The target is a macro domain-containing protein.

Target sequence: MIGIVEGNLLEATEQVIVQQVNCQGVMGSGLAKQIRAKHPEVYRMYQAQCHGKRPQDLLGSIHAVYLRDENSKPEDKYEYVVNIFGQLNYGRENVLYTNYEALRKGLAVLRDDASALGISIAIPYNLGCGLANGDWDNVVYPMIQDIFKDYGVTIYKYEG

Starting minibinder sequence: MKEEQEKIIAEMKDVVSKVDGTPQSFAVLLAIKLMKDGKFETAKKFLKRRFDDETFEELSKLVSEYEKIYKILEKKK

This is the structural model for those sequences.
Amino acid sequence: MIGIVEGNLLEATEQVIVQQVNCQGVMGSGLAKQIRAKHPEVYRMYQAQCHGKRPQDLLGSIHAVYLRDENSKPEDKYEYVVNIFGQLNYGRENVLYTNYEALRKGLAVLRDDASALGISIAIPYNLGCGLANGDWDNVVYPMIQDIFKDYGVTIYKYEG
Amino acid sequence: MKEEQEKIIAEMKDVVSKVDGTPQSFAVLLAIKLMKDGKFETAKKFLKRRFDDETFEELSKLVSEYEKIYKILEKKK
């Protein structure tokens, strides 16, 4: 069952929150900038992952960061940030940066891993559809509905 | 004993990185969480579903080694 709730993803009660990232090591705007500010370790580990691999090898994969280690026990309910490498590049041009096949592949891997252990997932409304210019209504939302038809997720729509 | 457990975790990450290509794969992080919570059979079942037989056999040995240490430390509490 997929639910859409009004709320801030960064206050989600699920165990995992999700974002789409580029393969160039930049979290400079939108949700990514907010996650970088709140969880600097997510940005640091994401950058390390990008520096350790070719961008093409990252595309379509996921990278998970566990937030509750010995020296970091944030009060957030979520325990993981999952970065989906759903775009090769980034920019401010009116072009499609989201690679839909890469986003679909990353979401499928996330579904498989999480569903095996009953791990709950929070997804941001308009995933891959901000500056990356994905089409939420006709492509990304139907994609999420298809991938998660047998394992429900919560979509967080932040109205501000 | 904690040092030995950390070495086991590091070795598990190394084994998975050769297959997945990332030392921080979600699957290995989930398995480690289960192990630290004492849920060793659940960790093994999950790893068996996610990896081929050769990789699983190597990981299963590491989970069992971790379990032995875990049980010793629990008795000291």

All structures and binding effects described here were predicted by computation, and none was measured in a laboratory.

## Candidate 1: positions 29 and 30

The first candidate changed L to E at position 29 and L to Q at position 30, and was predicted to destabilize the complex severely. In the starting design, our first baseline, both leucines sat in the binder's second helix. L29 rested against target A64, and L30 against target Y80, D113, L117 and I119. The variant had no reliable binding pose, plausibly because polar groups were costly to bury on this largely hydrophobic surface.

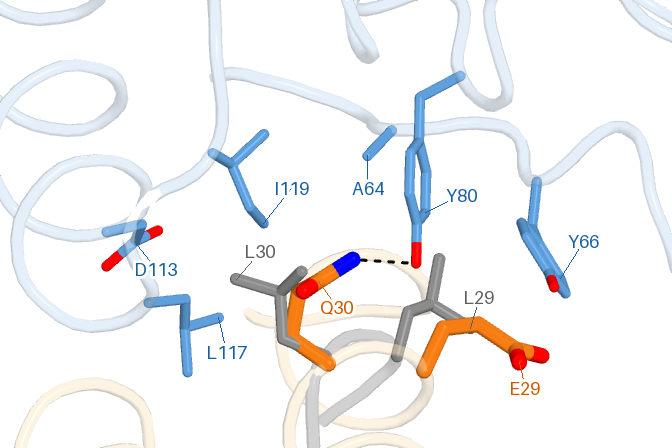
L to E at position 29 and L to Q at position 30 near target A64, Y80, L117 and I119, with old side chains gray, new ones orange and target residues blue. Here and below, any dashes link polar atoms that lie close in one sampled model; the text counts only contacts that most of the models share.

## Candidate 2: positions 24 and 30

With Q to M at position 24 and L to F at position 30, predicted affinity decreased sharply. Binder Q24, in a loop, had lain against target M45 and H63. Methionine lacked its hydrogen-bonding amide, while phenylalanine may have been too bulky for the leucine's place. No dependable pose emerged, and either change could have been responsible.

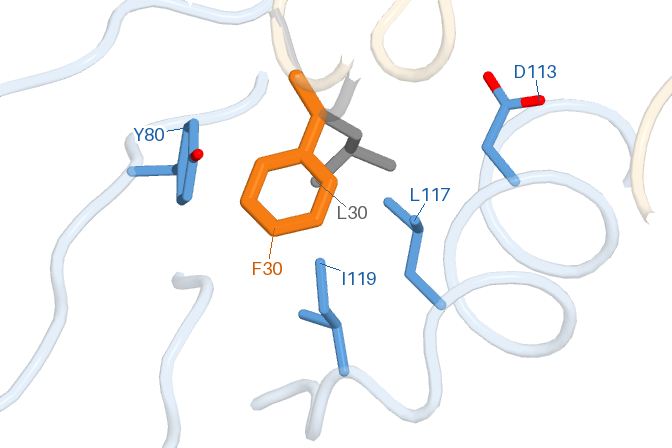
L to F at position 30, with target Y80, D113, L117 and I119.

## Candidate 3: position 23

Changing P to K at position 23 was disfavored by the calculation. This loop proline only grazed target Q49, yet the lysine variant could not be placed with confidence. So light a contact explained little, though proline's rigidity may have helped shape the loop in this design.

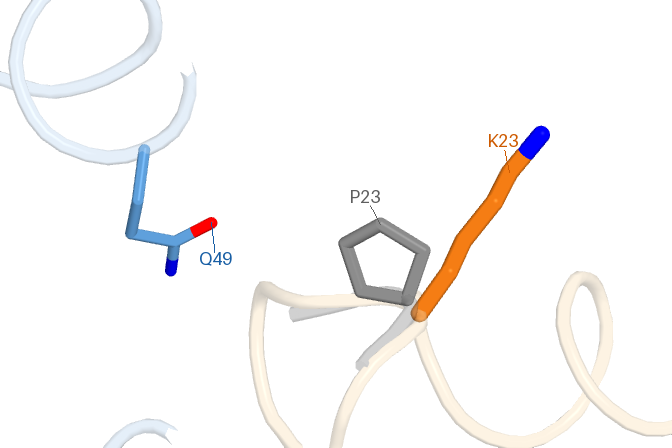
P to K at position 23 near target Q49, overlaid on the earlier design's pose.

## Candidate 4: position 26

F to I at position 26 was predicted to be strongly deleterious. From the second helix, binder F26 reached target V16, A64 and Y80 on the strands, as well as L110 and D113 on a helix. Isoleucine left the pose uncertain. It was still hydrophobic, so its shorter shape, branched next to the backbone, was the likelier problem.

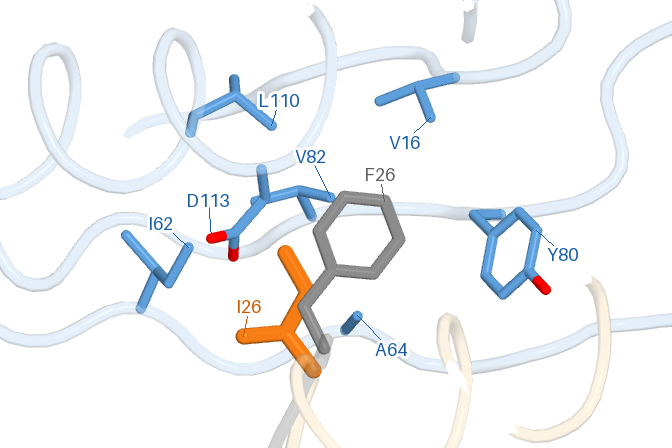
F to I at position 26, with target V16, A64, Y80, L110 and D113.

## Candidate 5: position 26

The calculation strongly disfavored F to H at position 26. Histidine kept a flat ring but brought polar nitrogens to a pocket lined by target V16, A64 and L110, and no convincing pose was found. Together with the isoleucine result, this suggested that the pocket needed both a suitable shape and a nonpolar surface.

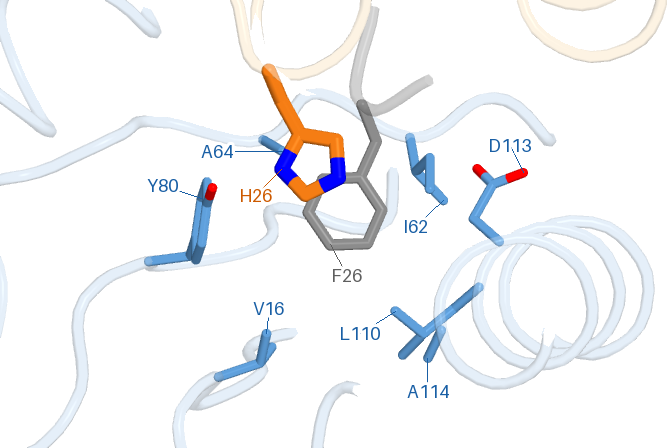
F to H at position 26, with target V16, I62, A64, Y80 and L110.

## Candidate 6: position 29

On its own, L to N at position 29 was predicted to destabilize the complex greatly. The leucine's contact with target A64 had looked modest, but the small, polar asparagine gave no reliable pose. Hydrophobic cover over this strand apparently mattered. The starting design remained the baseline.

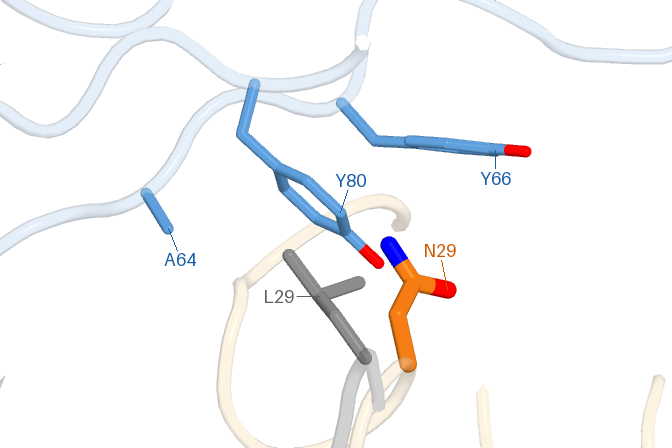
L to N at position 29, with target A64, Y66 and Y80.

## Candidate 7: positions 17 and 37

S to E at position 17, together with D to K at position 37, was predicted to be beneficial. Neither original residue had a steady contact with the target. The new E17, in the first helix, just reached target K53, while K37, in the second helix, still had no lasting partner. Binder F46 also gained packing against target D113.

Placing a negative charge near a lysine may have helped, but the two changes were not tested separately. Both were carried into the new baseline.

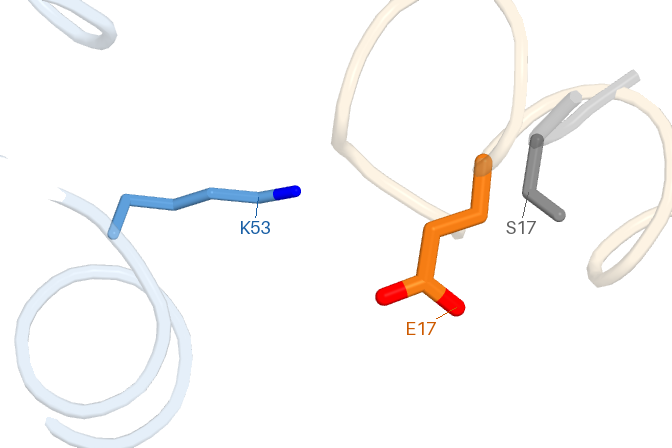
S to E at position 17, with target K53.

## Candidate 8: positions 22 and 33

Predicted affinity increased with T to V at position 22 and K to G at position 33. In the binder's loop, T22 had brushed target Q49, I62 and H63, whereas the similarly shaped but nonpolar valine lightly touched S61. In the second helix, glycine gave up the salt bridge that K33 had made to target E79 in the baseline.

Meanwhile, binder F26 gained packing on target I62, and binder R50 on target D113. Closer seating of these residues may have outweighed the lost bridge, although neither change could take the credit alone. This candidate became the baseline.

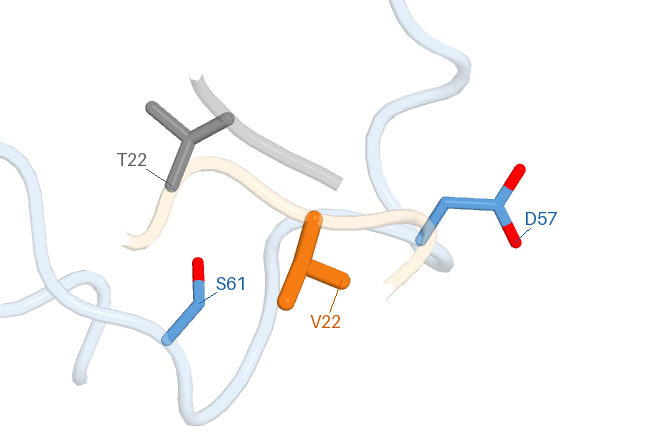
T to V at position 22 near target D57 and S61, with the old binder overlaid on the new pose.

## Candidate 9: positions 24 and 29

Combining Q to L at position 24 with L to Y at position 29 was predicted to be highly deleterious. L24 made only glancing contacts with target Q49 and I62, while Y29 kept the contact with target A64 and added H63.

The binder shifted, however. Its F26 gained a backbone hydrogen bond with target D113, but its L34 left target L117, and a salt bridge that the baseline had formed between binder E17 and target K53 disappeared. The larger tyrosine may have pushed the binder out of place, though losing the glutamine could also have contributed.

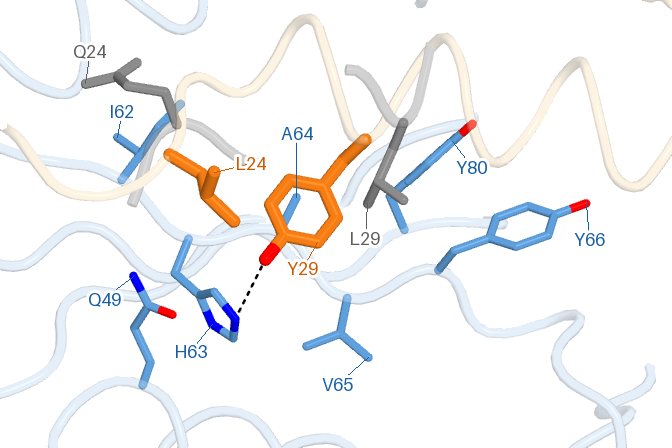
Q to L at position 24 and L to Y at position 29, with target Q49, I62, H63 and A64.

## Candidate 10: position 27

Predicted affinity decreased after a change of A to S at position 27. The alanine, in the second helix, had only skimmed target D113, and serine formed a hydrogen bond to it. Binder L29 also gained a backbone hydrogen bond with target Y80, and binder K37 a salt bridge to target E79.

In exchange, binder E17 lost its bridge to target K53 and binder F26 lost contact with target A114. The new polar interactions apparently did not repay these losses and the cost of stripping water from a hydroxyl, so alanine stayed.

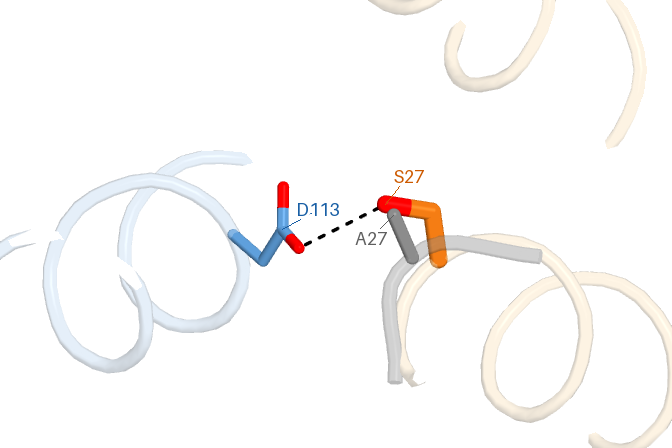
A to S at position 27, with target D113.

## Candidate 11: position 46

F to M at position 46 was strongly disfavored by the calculation. From the third helix, binder F46 had covered D113, A116 and L117 on the target helix. With methionine, the complex had no trustworthy pose. A flexible, narrow side chain was probably a poor substitute for a broad ring on this surface.

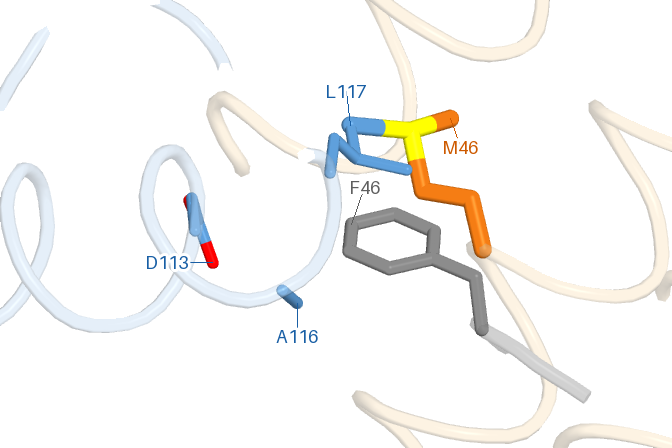
F to M at position 46, with target D113, A116 and L117.

## Candidate 12: positions 30 and 50

This candidate paired L to R at position 30 with R to Y at position 50, and predicted affinity fell steeply. The first change put a charge where leucine had nestled among target Y80, L117 and I119. The second removed the third-helix arginine that packed against target D113 and formed a salt bridge with it. Either could account for the lack of a reliable pose.

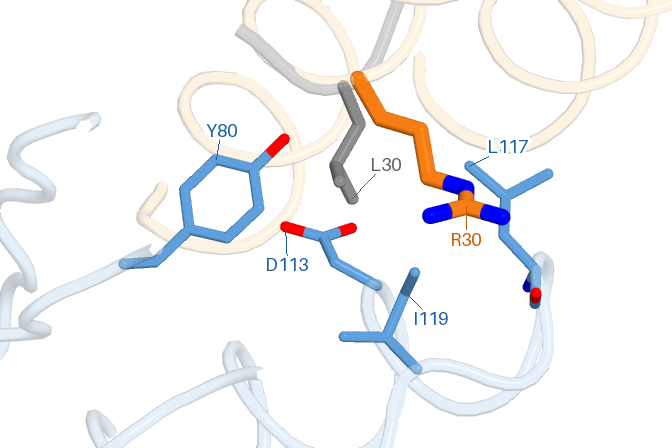
L to R at position 30 near target Y80, D113, L117 and I119, overlaid on the earlier design's pose.

## Candidate 13: position 23

P to K at position 23, now made on the updated baseline, was predicted to stabilize the complex. Where proline had packed against target Q49, lysine made a backbone hydrogen bond with that residue. Unlike proline, lysine has a backbone NH and lets a loop flex, which may have mattered more than its charge.

The same change had been disfavored in the starting design, so its effect depended on the intervening changes, perhaps the neighboring V22. K23 joined the baseline.

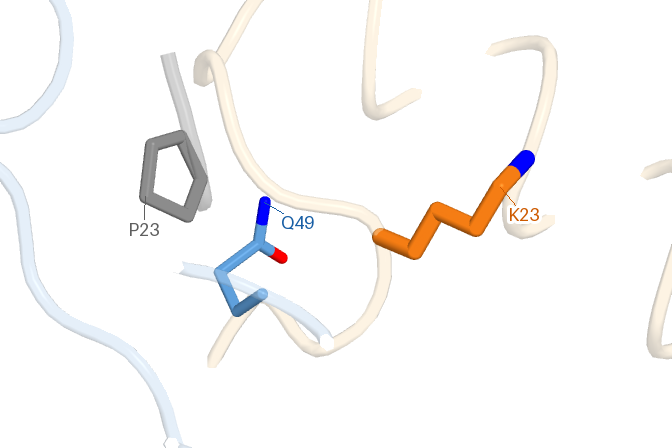
P to K at position 23 near target Q49, with the old binder overlaid on the new pose.

## Candidate 14: positions 75 and 76

Changing K to A at position 75 and K to L at position 76 was predicted to be neutral. These positions, at the end of the binder's fourth helix, had no steady target contact before or after, which fit the result. The baseline kept its lysines.

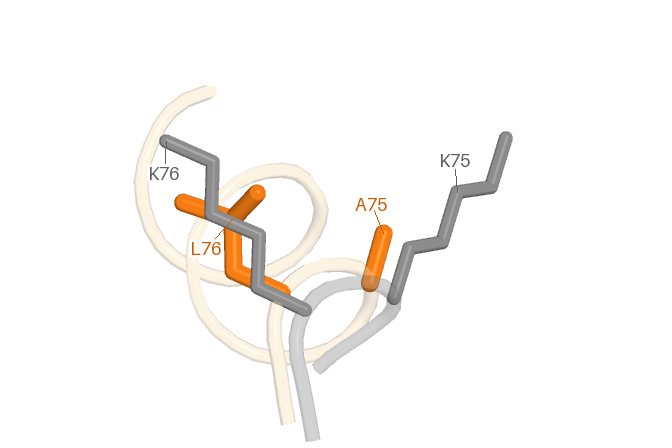
K to A at position 75 and K to L at position 76, with no target residue close enough to draw.

## Candidate 15: positions 26 and 46

F to G at position 26 and F to L at position 46 were together predicted to destabilize the complex severely. Glycine had no side chain to fill the F26 pocket and merely brushed target A64, Y66 and Y80. L46 grazed target D113 and no longer covered A116 or L117. The binder adopted a different pose, probably because two of its anchors had been cut back at once.

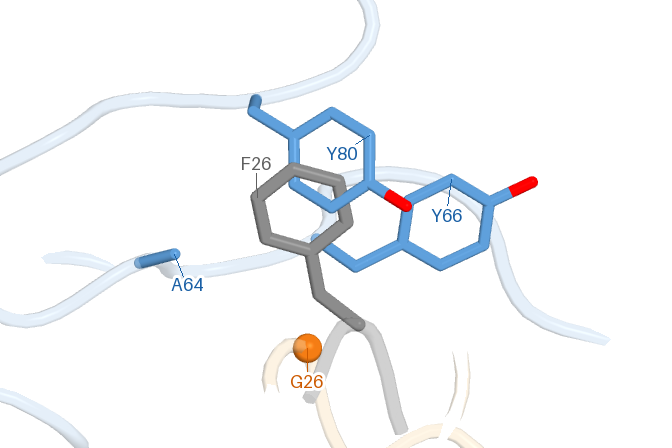
F to G at position 26 near target A64, Y66 and Y80, with the old binder overlaid on the new pose.

## Candidate 16: position 26

With F to L at position 26, predicted affinity was essentially unchanged. Leucine held on to target A64, Y80, V82 and D113, but not V16, I62, L110 or A114. Binder E17 also lost its bridge to target K53, and binder F46 its packing on target D113.

The contacts did not explain why these losses cost so little. Leucine is nonpolar and branches farther from the backbone than isoleucine, which may have suited the pocket, though isoleucine and histidine had been tried on an earlier baseline. F26 was retained.

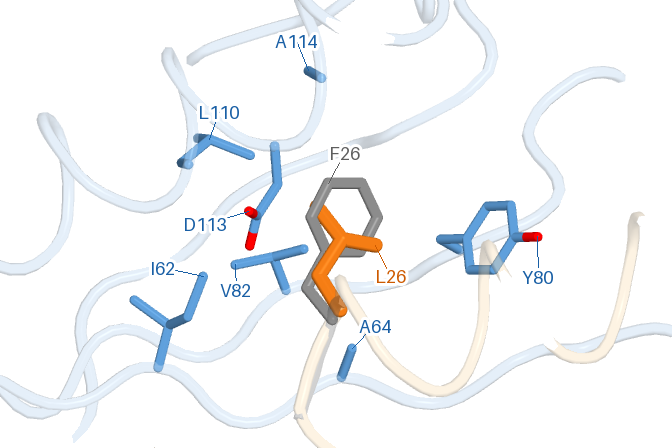
F to L at position 26, with target I62, A64, Y80, V82, L110 and D113.

## Candidate 17: positions 26 and 30

The calculation heavily disfavored F to I at position 26 combined with L to A at position 30. I26 packed on just A64, Y80 and D113 of the target, and A30 kept only L117.

As the binder shifted, its Q24 picked up contacts with target Y66 and Y80, and its R49 formed a salt bridge to target D112. Binder V22 and K23 lost their hold on target Q49, however, and E17 its bridge to target K53. Shrinking two neighboring hydrophobic residues probably left the center of the interface underfilled. Neither change was kept.

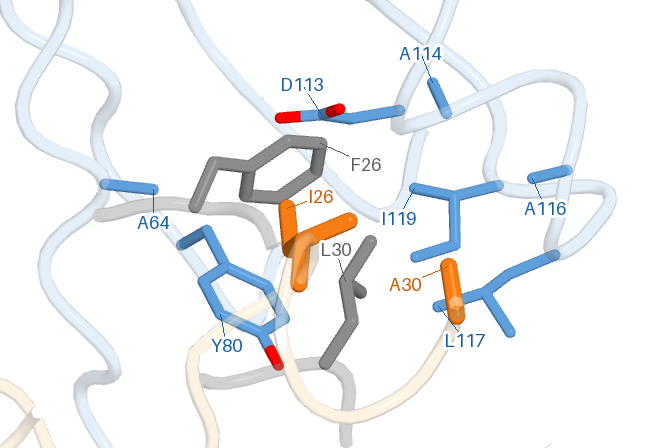
F to I at position 26 and L to A at position 30, with target A64, Y80, D113, L117 and I119.

## What the predictions favor

The best design overall was candidate 13, with a confidently modelled interface and much higher predicted affinity than the start. It carried S to E at position 17, T to V at 22, P to K at 23, K to G at 33 and D to K at 37.

Final sequence: MKEEQEKIIAEMKDVVEKVDGVKQSFAVLLAIGLMKKGKFETAKKFLKRRFDDETFEELSKLVSEYEKIYKILEKKK

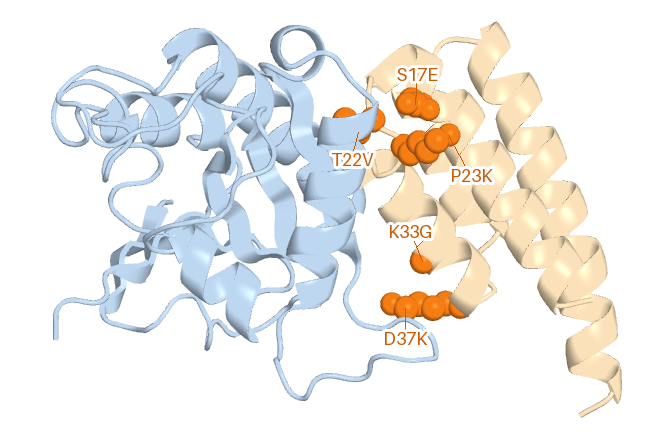
The whole final complex, with the target pale blue, the binder pale orange and side chains that differ from the start as orange spheres.

The predictions favor a hydrophobic center on the binder. Position 26 suits phenylalanine, or leucine, between the target's strands and helix. L29 covers target A64 and V65, L30 sits among target Y80, L117 and I119, and L34 and the ring of F46 also meet target L117. Position 30 was only changed alongside others, so the case for its leucine is less direct.

Around that center, the favored binder has E17 paired with target K53, R50 paired with target D113, V22 and K23 against target Q49, and Q24 hydrogen-bonded to the backbone of target A64. The gains came from changes at or beyond the rim, and K23 helped only after other changes were in place.

The calculations argue against polar residues at binder positions 26, 29 and 30, isoleucine at 26, methionine at 46 and serine at 27. They also warn against trading central packing for an extra hydrogen bond or salt bridge.